Designing a minibinder against small nuclear ribonucleoprotein E

The target is small nuclear ribonucleoprotein E, one of the Sm proteins that form a ring around spliceosomal RNAs.

Target sequence: MNSSHKVQKIMVQPINLIFKFFQSQKRVSIWVFDQTNCHIEGQIIGFDEFMNLVLDKACEVKFKNGKEPKITKIGRILLKGDNITLISPVTESQ

The starting design is a 70-residue minibinder: SLRILAERLFRRLTPRGQRRVRNVERIARERGLRYRVLEIVRRGRVLILLFAFERPDGEYMIFIPHVELQ

Structure prediction before any mutation:
């Protein structure tokens, strides 16, 4: 064995996390720049090194003051990377 | 307060870029996210800052603000 005895751990690399979302086909919630009352949900089916994302089965979730959110189906959409603020997995439940 | 970007680099960003980084810090604090790692991808004068945070439930969230150097 090598001379290293330091903890070996799985490195958390942000780009690999995005690749994992793509491989797992998990739905993600995506907040875009300057949008405070809505986000987009969908499955990542493609991305590039500039963080442009192609989402499938996408919908817009728009929040209104004191009302149920309005959900609009979009289908397949390209999101430009420079407009994306946050990518978060949607928690699955039964 | 939470600090996720080295001060020397932060000062070199445009005011818009600084606001975006502070917004990440604010959201992360509000959601109880634990900072894990930053990856920086340079595209000319634009930096793509890939921040990975861990949620309390152990899942990761990724902020990807694009910022410009002054």
């Amino acid at each position: 064995m090598n001379s290293s005895h330091k903890v070996q751990k799985i490195m958390v690399q942000p780009i690999n996390l995005i690749f994992k979302f793509f491989q797992s086909q998990k739905r993600v919630s995506i907040w875009v720049f300057d949008q405070t009352n809505c986000h987009i949900e969908g499955q990542i089916i493609g991305f590039d090194e500039f963080m442009n994302l192609v989402l499938d089965k996408a919908c817009e979730v728009k929040f209104k003051n004191g009302k149920e959110p309005k959900i609009t189906k979009i289908g397949r959409i390209l999101l430009k990377g420079d407009n994306i603020t946050l990518i978060s997995p949607v928690t699955e439940s039964q | 307060s939470l600090r996720i970007l080295a001060e020397r680099l932060f000062r070199r960003l445009t005011p818009r870029g600084q606001r975006r980084v502070r917004n990440v810090e604010r959201i992360a604090r509000e959601r109880g996210l634990r900072y894990r790692v930053l990856e920086i991808v340079r595209r000319g004068r634009v930096l793509i800052l890939l921040f990975a945070f861990e949620r309390p439930d152990g899942e990761y969230m990724i902020f990807i603000p694009h910022v410009e150097l002054q």

All structures and binding effects here are computed, not measured.

The binder lays its third strand alongside a target strand, with backbone hydrogen bonds from its I62 and I64 to the target's I87 and T85. Next to this pairing, binder residues V37, L50, A52, Y60 and I62 cover a hydrophobic patch made of the target's V12, P14, L17 and I18. Farther out, binder R43 and I48 rest on target F50. This design is the first baseline, and a mutant replaces the baseline only by outranking it. Mutated positions always belong to the binder.

1. Changing E to L at position 39 and H to K at position 66 gives a far poorer predicted binder. In the baseline, E39 hydrogen-bonds to the backbone of target I15, and H66 to that of target D82. Leucine's side chain cannot make such a bond, but the mutant has no reliable pose, and either mutation could be responsible.

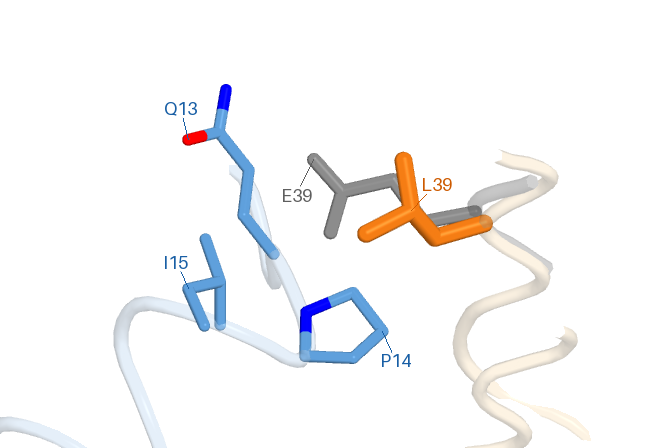
E to L at position 39, overlaid on the baseline pose, with the old side chain gray, the new one orange and target Q13, P14 and I15 blue. In every panel, a dashed line is a polar contact in that particular model; a bond that most other predictions lack is treated as absent in the text.

2. With F to V at position 63, predicted affinity falls sharply. F63 sits in the pairing strand and leans on target L86. Valine generally suits strands, so the likelier problem is the loss of the ring's broad packing surface, though the mutant's placement is uncertain.

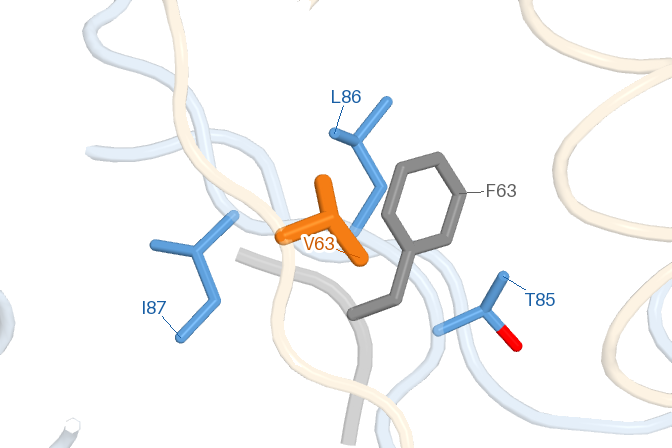
F to V at position 63, beside target T85, L86 and I87.

3. Y to F at position 60, together with F to Q at position 63, ranks far worse. The first mutation takes the hydroxyl off a ring lying against target V12 and L17, and the second puts a polar amide where a ring meets target L86. No dependable complex emerges, and the two effects cannot be separated.

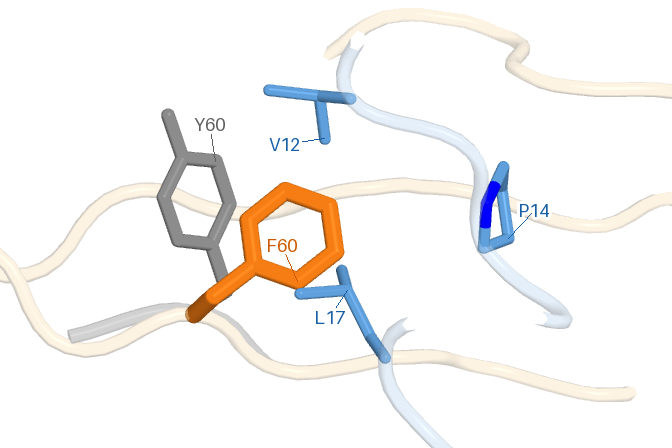
Y to F at position 60, overlaid on the baseline pose near target V12, P14 and L17.

4. The mutant with I to T at position 62 is predicted to bind much more weakly. I62 pairs its backbone with target I87 while its side chain nestles against target L17 and I18. The new pose is unresolved, but threonine is probably too small and polar for this greasy spot.

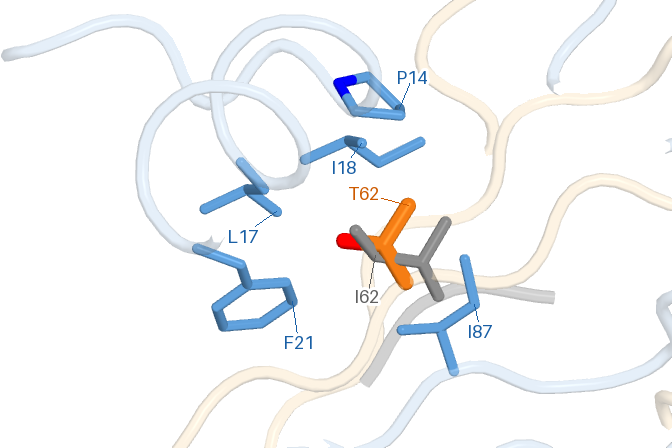
I to T at position 62, overlaid on the baseline pose among target P14, L17, I18, F21 and I87.

5. Combining R to I at position 20, E to R at position 39, A to L at position 52 and R to L at position 55 makes predicted affinity fall steeply. In the baseline, R20 touches target F33, A52 sits against target P14, and R55 only grazes target P89 and T91. Charge reversal at 39 and added bulk at 52 are both suspects, with no trustworthy pose to decide among the mutations.

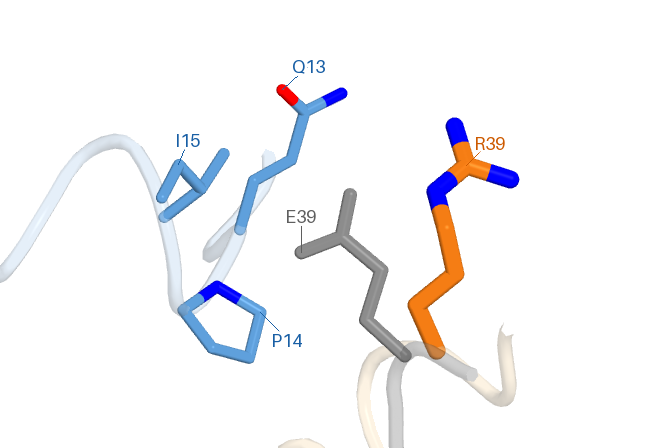
E to R at position 39, overlaid on the baseline pose by target Q13, P14 and I15.

6. On its own, E to M at position 39 is predicted to bind worse. E39 meets the backbone of target I15 near the start of a helix, where exposed amide groups tend to welcome a negative charge. Methionine has similar reach but no carboxylate, which may explain the loss. Its own contacts are uncertain.

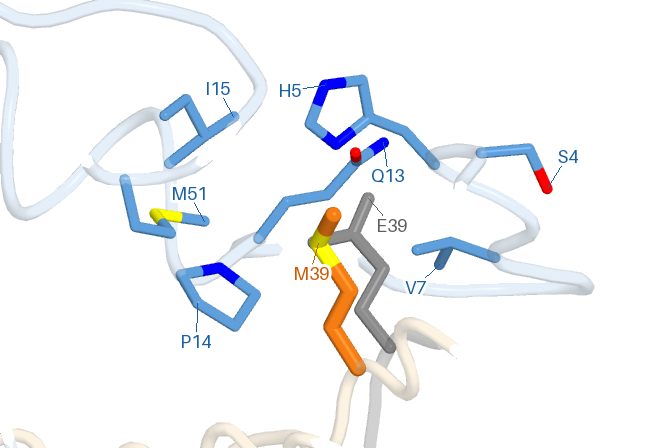
E to M at position 39, with target residues including Q13, P14, I15 and M51.

7. E to Y at position 59 produces a much poorer predicted binder. E59 forms a salt bridge with target K26 and touches target P89. Tyrosine gives up that charge pairing, a plausible cause, although the mutant cannot be placed with confidence.

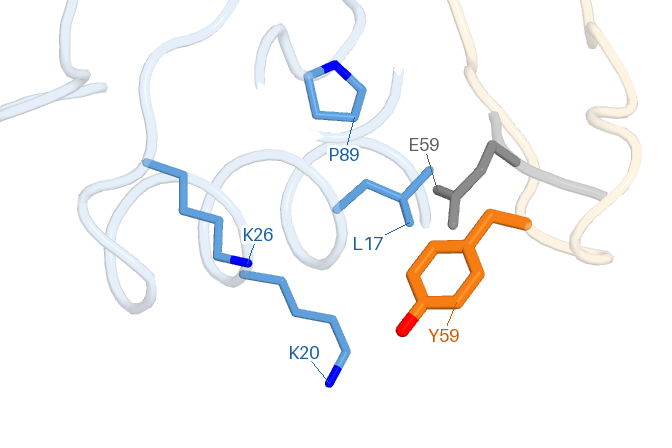
E to Y at position 59, near target L17, K20, K26 and P89.

8. After R to F at position 20, the design ranks far worse. R20 reaches from the binder's second helix to target F33. Two aromatic rings might seem a natural match, yet no convincing pose results, suggesting that arginine's charge or flexible length matters here.

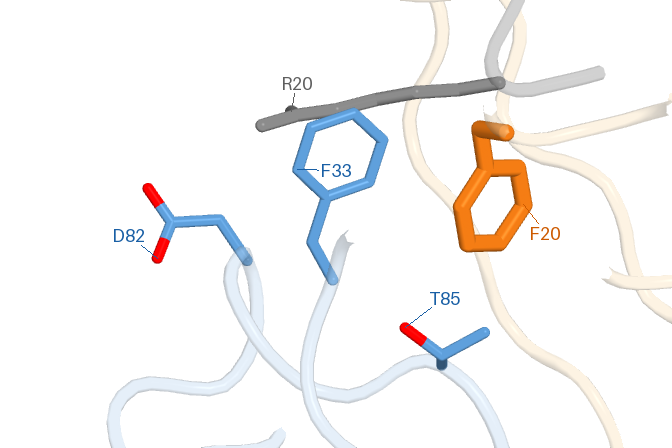
R to F at position 20, with target F33, D82 and T85.

9. Predicted affinity falls a long way with E to F at position 39. Like methionine, phenylalanine cannot reproduce glutamate's hydrogen bond to target I15, and it too leaves the pose in doubt. The larger penalty may reflect a rigid ring fitting poorly beside target P14.

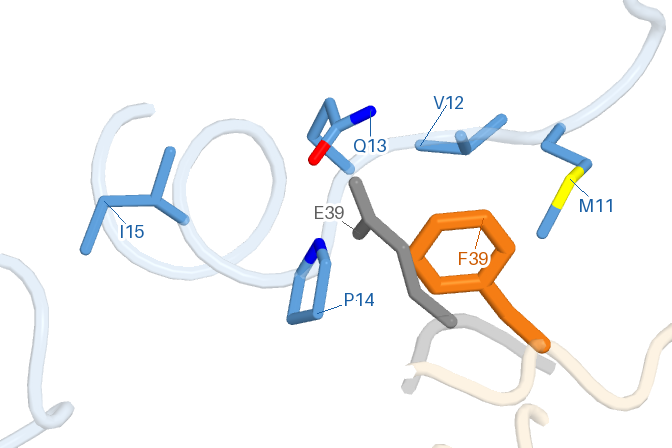
E to F at position 39, alongside target M11 through I15.

10. The A to W mutant at position 52 is predicted to bind far more weakly. Alanine's methyl group already reaches target P14, so there is probably no room for an indole. Crowding remains an inference, since the mutant has no well-defined binding mode.

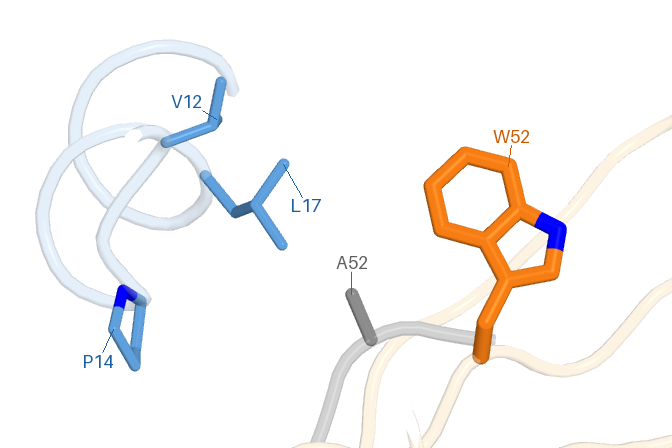
A to W at position 52, facing target V12, P14 and L17.

11. A mutant carrying E to M at position 39, R to W at position 43, Y to L at position 60 and I to Y at position 62 ranks much worse. It repeats an unfavorable mutation at 39 while reshaping side chains that meet target F50, V12, L17 and I18. With no reliable structure, the further loss cannot be assigned.

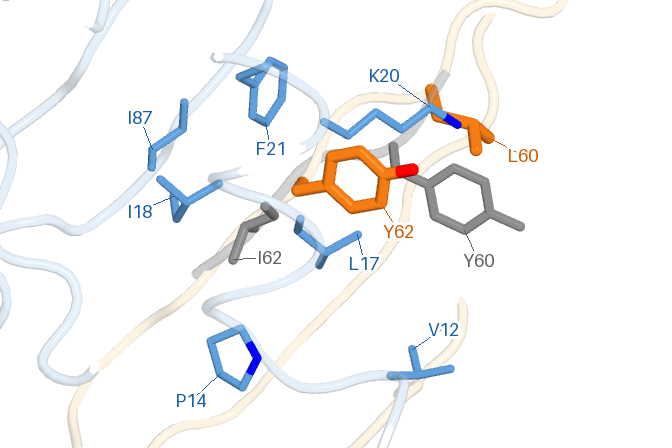
I to Y at position 62 and Y to L at position 60, with target residues including V12, L17, I18, F21 and I87.

12. R to V at position 16 plus I to V at position 64 leaves predicted affinity about the same. Neither residue at 16 makes lasting contact with the target. V64 keeps the backbone bond to target T85 and the contact with target I84, but trades packing against target M51 for T85, while binder I62 picks up target F21. These shifts may balance out, and the baseline stays.

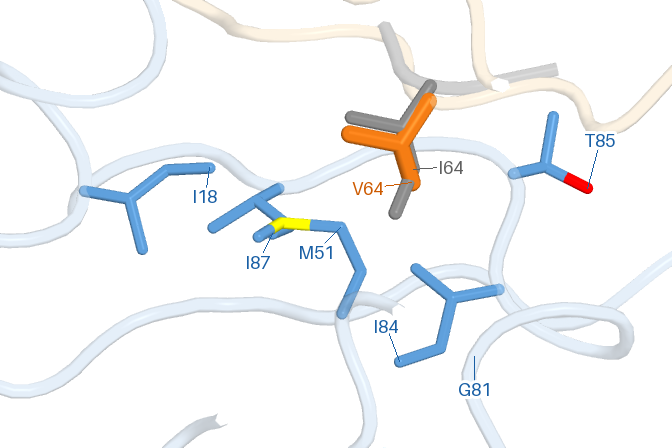
I to V at position 64, with target residues including M51, I84, T85 and I87.

13. With V to G at position 37, the design is predicted to bind far more tightly. V37 presses on target V12 and P14, whereas glycine hardly reaches them. Its neighbors gain, however: binder R36 now packs against target V12, and E39 against target Q13. Binder I64 also shifts from target I84 to I87. Removing the side chain may let the first strand settle closer to the target. This mutant becomes the baseline.

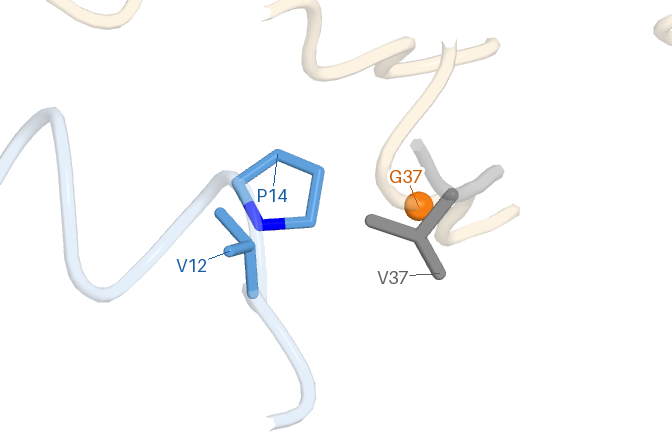
V to G at position 37, next to target V12 and P14.

14. Together, R to E at position 16, R to V at position 20, E to L at position 39 and R to Q at position 43 make a far poorer predicted binder. They replace the side chains that touch target F33, hydrogen-bond to target I15 and, in this baseline, form a salt bridge with target E49. Any of these could matter, and the mutant's pose is too uncertain to say which.

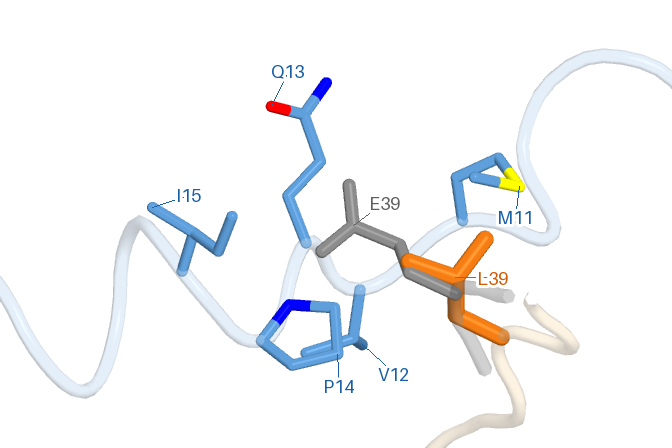
E to L at position 39, beside target M11 through I15.

15. E to K at position 59 is predicted to bind much worse. In this baseline E59 only brushes target K26 and P89, and the lysine actually packs against P89, so the contacts do not explain the drop. Since tyrosine also fares badly, a negative charge near target K26 may help even without a steady salt bridge.

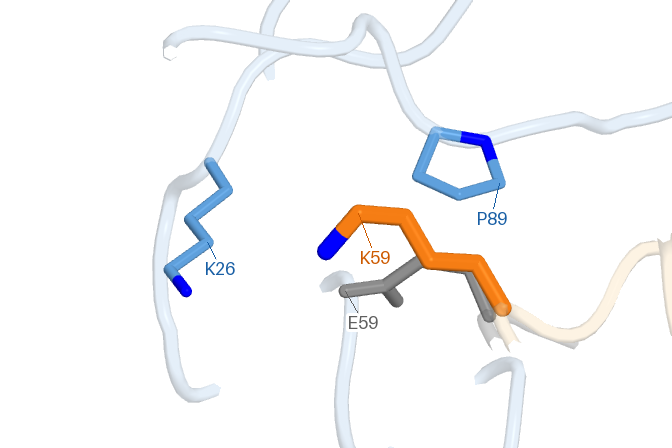
E to K at position 59, with target K26 and P89.

16. Predicted affinity rises with V to K at position 41 and F to Y at position 63. V41 scarcely reaches target E49, while the longer lysine hydrogen-bonds to its backbone. Y63 keeps a ring on target L86. Elsewhere, binder R43 leaves target F50 and gains a salt bridge with target D82, binder I64 adds target I84 and T85, and binder E39 loses target Q13. Neither mutation is tested alone, and both enter the baseline.

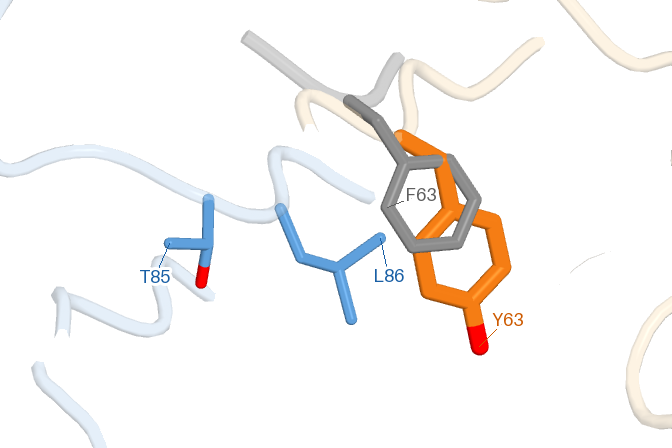
F to Y at position 63, near target T85 and L86.

17. R to K at position 36, L to M at position 38, Y to F at position 63 and I to L at position 64 yield a better predicted binder. K36 preserves the backbone pairing with target V12, and position 38 stays at the fringe. The restored F63 touches target T85 as well as L86. L64 keeps its backbone bond while packing against target M51, I84, L86 and I87. Binder K41 exchanges its bond to target E49 for contact with target I15, binder R43 returns from target D82 to F50, and binder E39 regains target Q13. Improved packing may underlie the gain, but the credit is shared, and all four mutations carry forward.

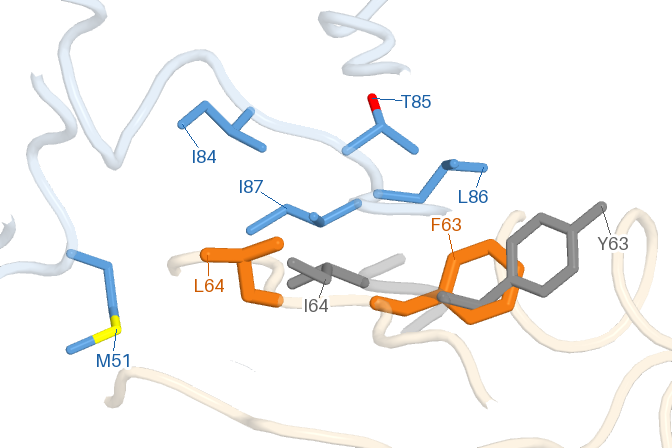
I to L at position 64 and Y to F at position 63, with target M51 and I84 through I87.

18. The combination of R to K at position 20, E to S at position 39, R to P at position 43 and D to G at position 57 ranks worse. K20 loses arginine's contact with target F33 and its hydrogen bond to the backbone of target D82. S39 only skims target Q13, P14 and I15, without glutamate's hydrogen bond. P43 touches target E49 and F50, and G57 gives up a faint contact with target T91. The lost hydrogen bonds are a plausible cause, though no mutation is isolated.

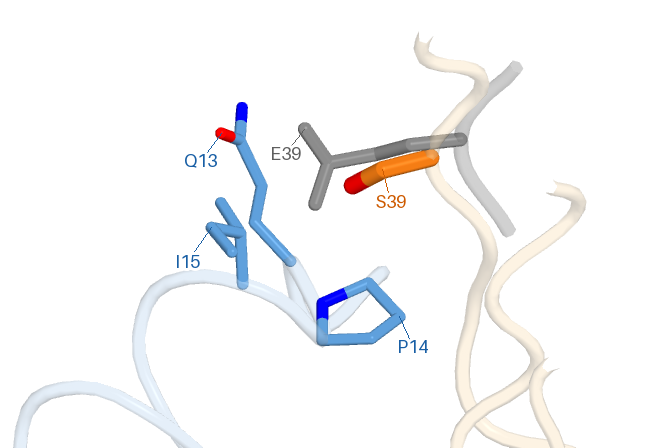
E to S at position 39, by target Q13, P14 and I15.

The best design overall is mutant 17, which ranks far better than the start and has a confidently predicted interface. It carries R to K at position 36, V to G at position 37, L to M at position 38, V to K at position 41 and I to L at position 64.

Final sequence: SLRILAERLFRRLTPRGQRRVRNVERIARERGLRYKGMEIKRRGRVLILLFAFERPDGEYMIFLPHVELQ

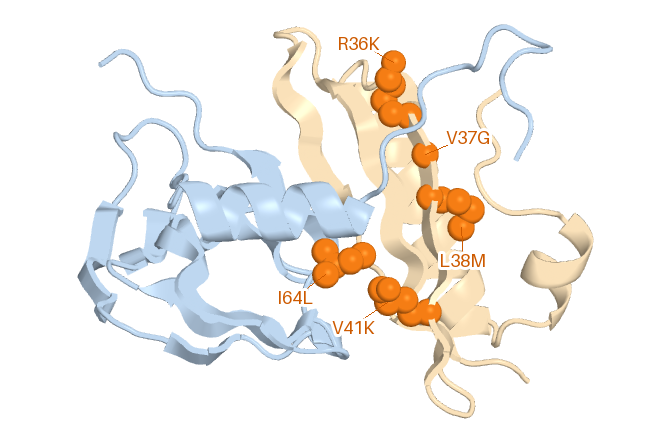
The final complex, with the target pale blue, the binder pale orange and side chains that differ from the start as orange spheres.

What does this target want? The predictions favor a binder that pairs backbone to backbone in two places: positions 62 and 64 with target I87 and T85, and position 36 with target V12. Hydrophobic side chains support that pairing, with isoleucine at 62, an aromatic ring at 63 and an aliphatic residue at 64, where isoleucine, valine and leucine all appear workable. Opposite target V12 and P14, small residues are preferred: glycine at 37 and alanine at 52.

Around this core, the predictions favor glutamate at 39 for the backbone of target I15, glutamate at 59 near target K26, and arginine at 20 beside target F33 and D82. They argue against bulk at 37 or 52, small or polar replacements at 62 or 63, a positive charge at 59, and hydrophobic substitutes for the charged residues at 20, 39 and 59.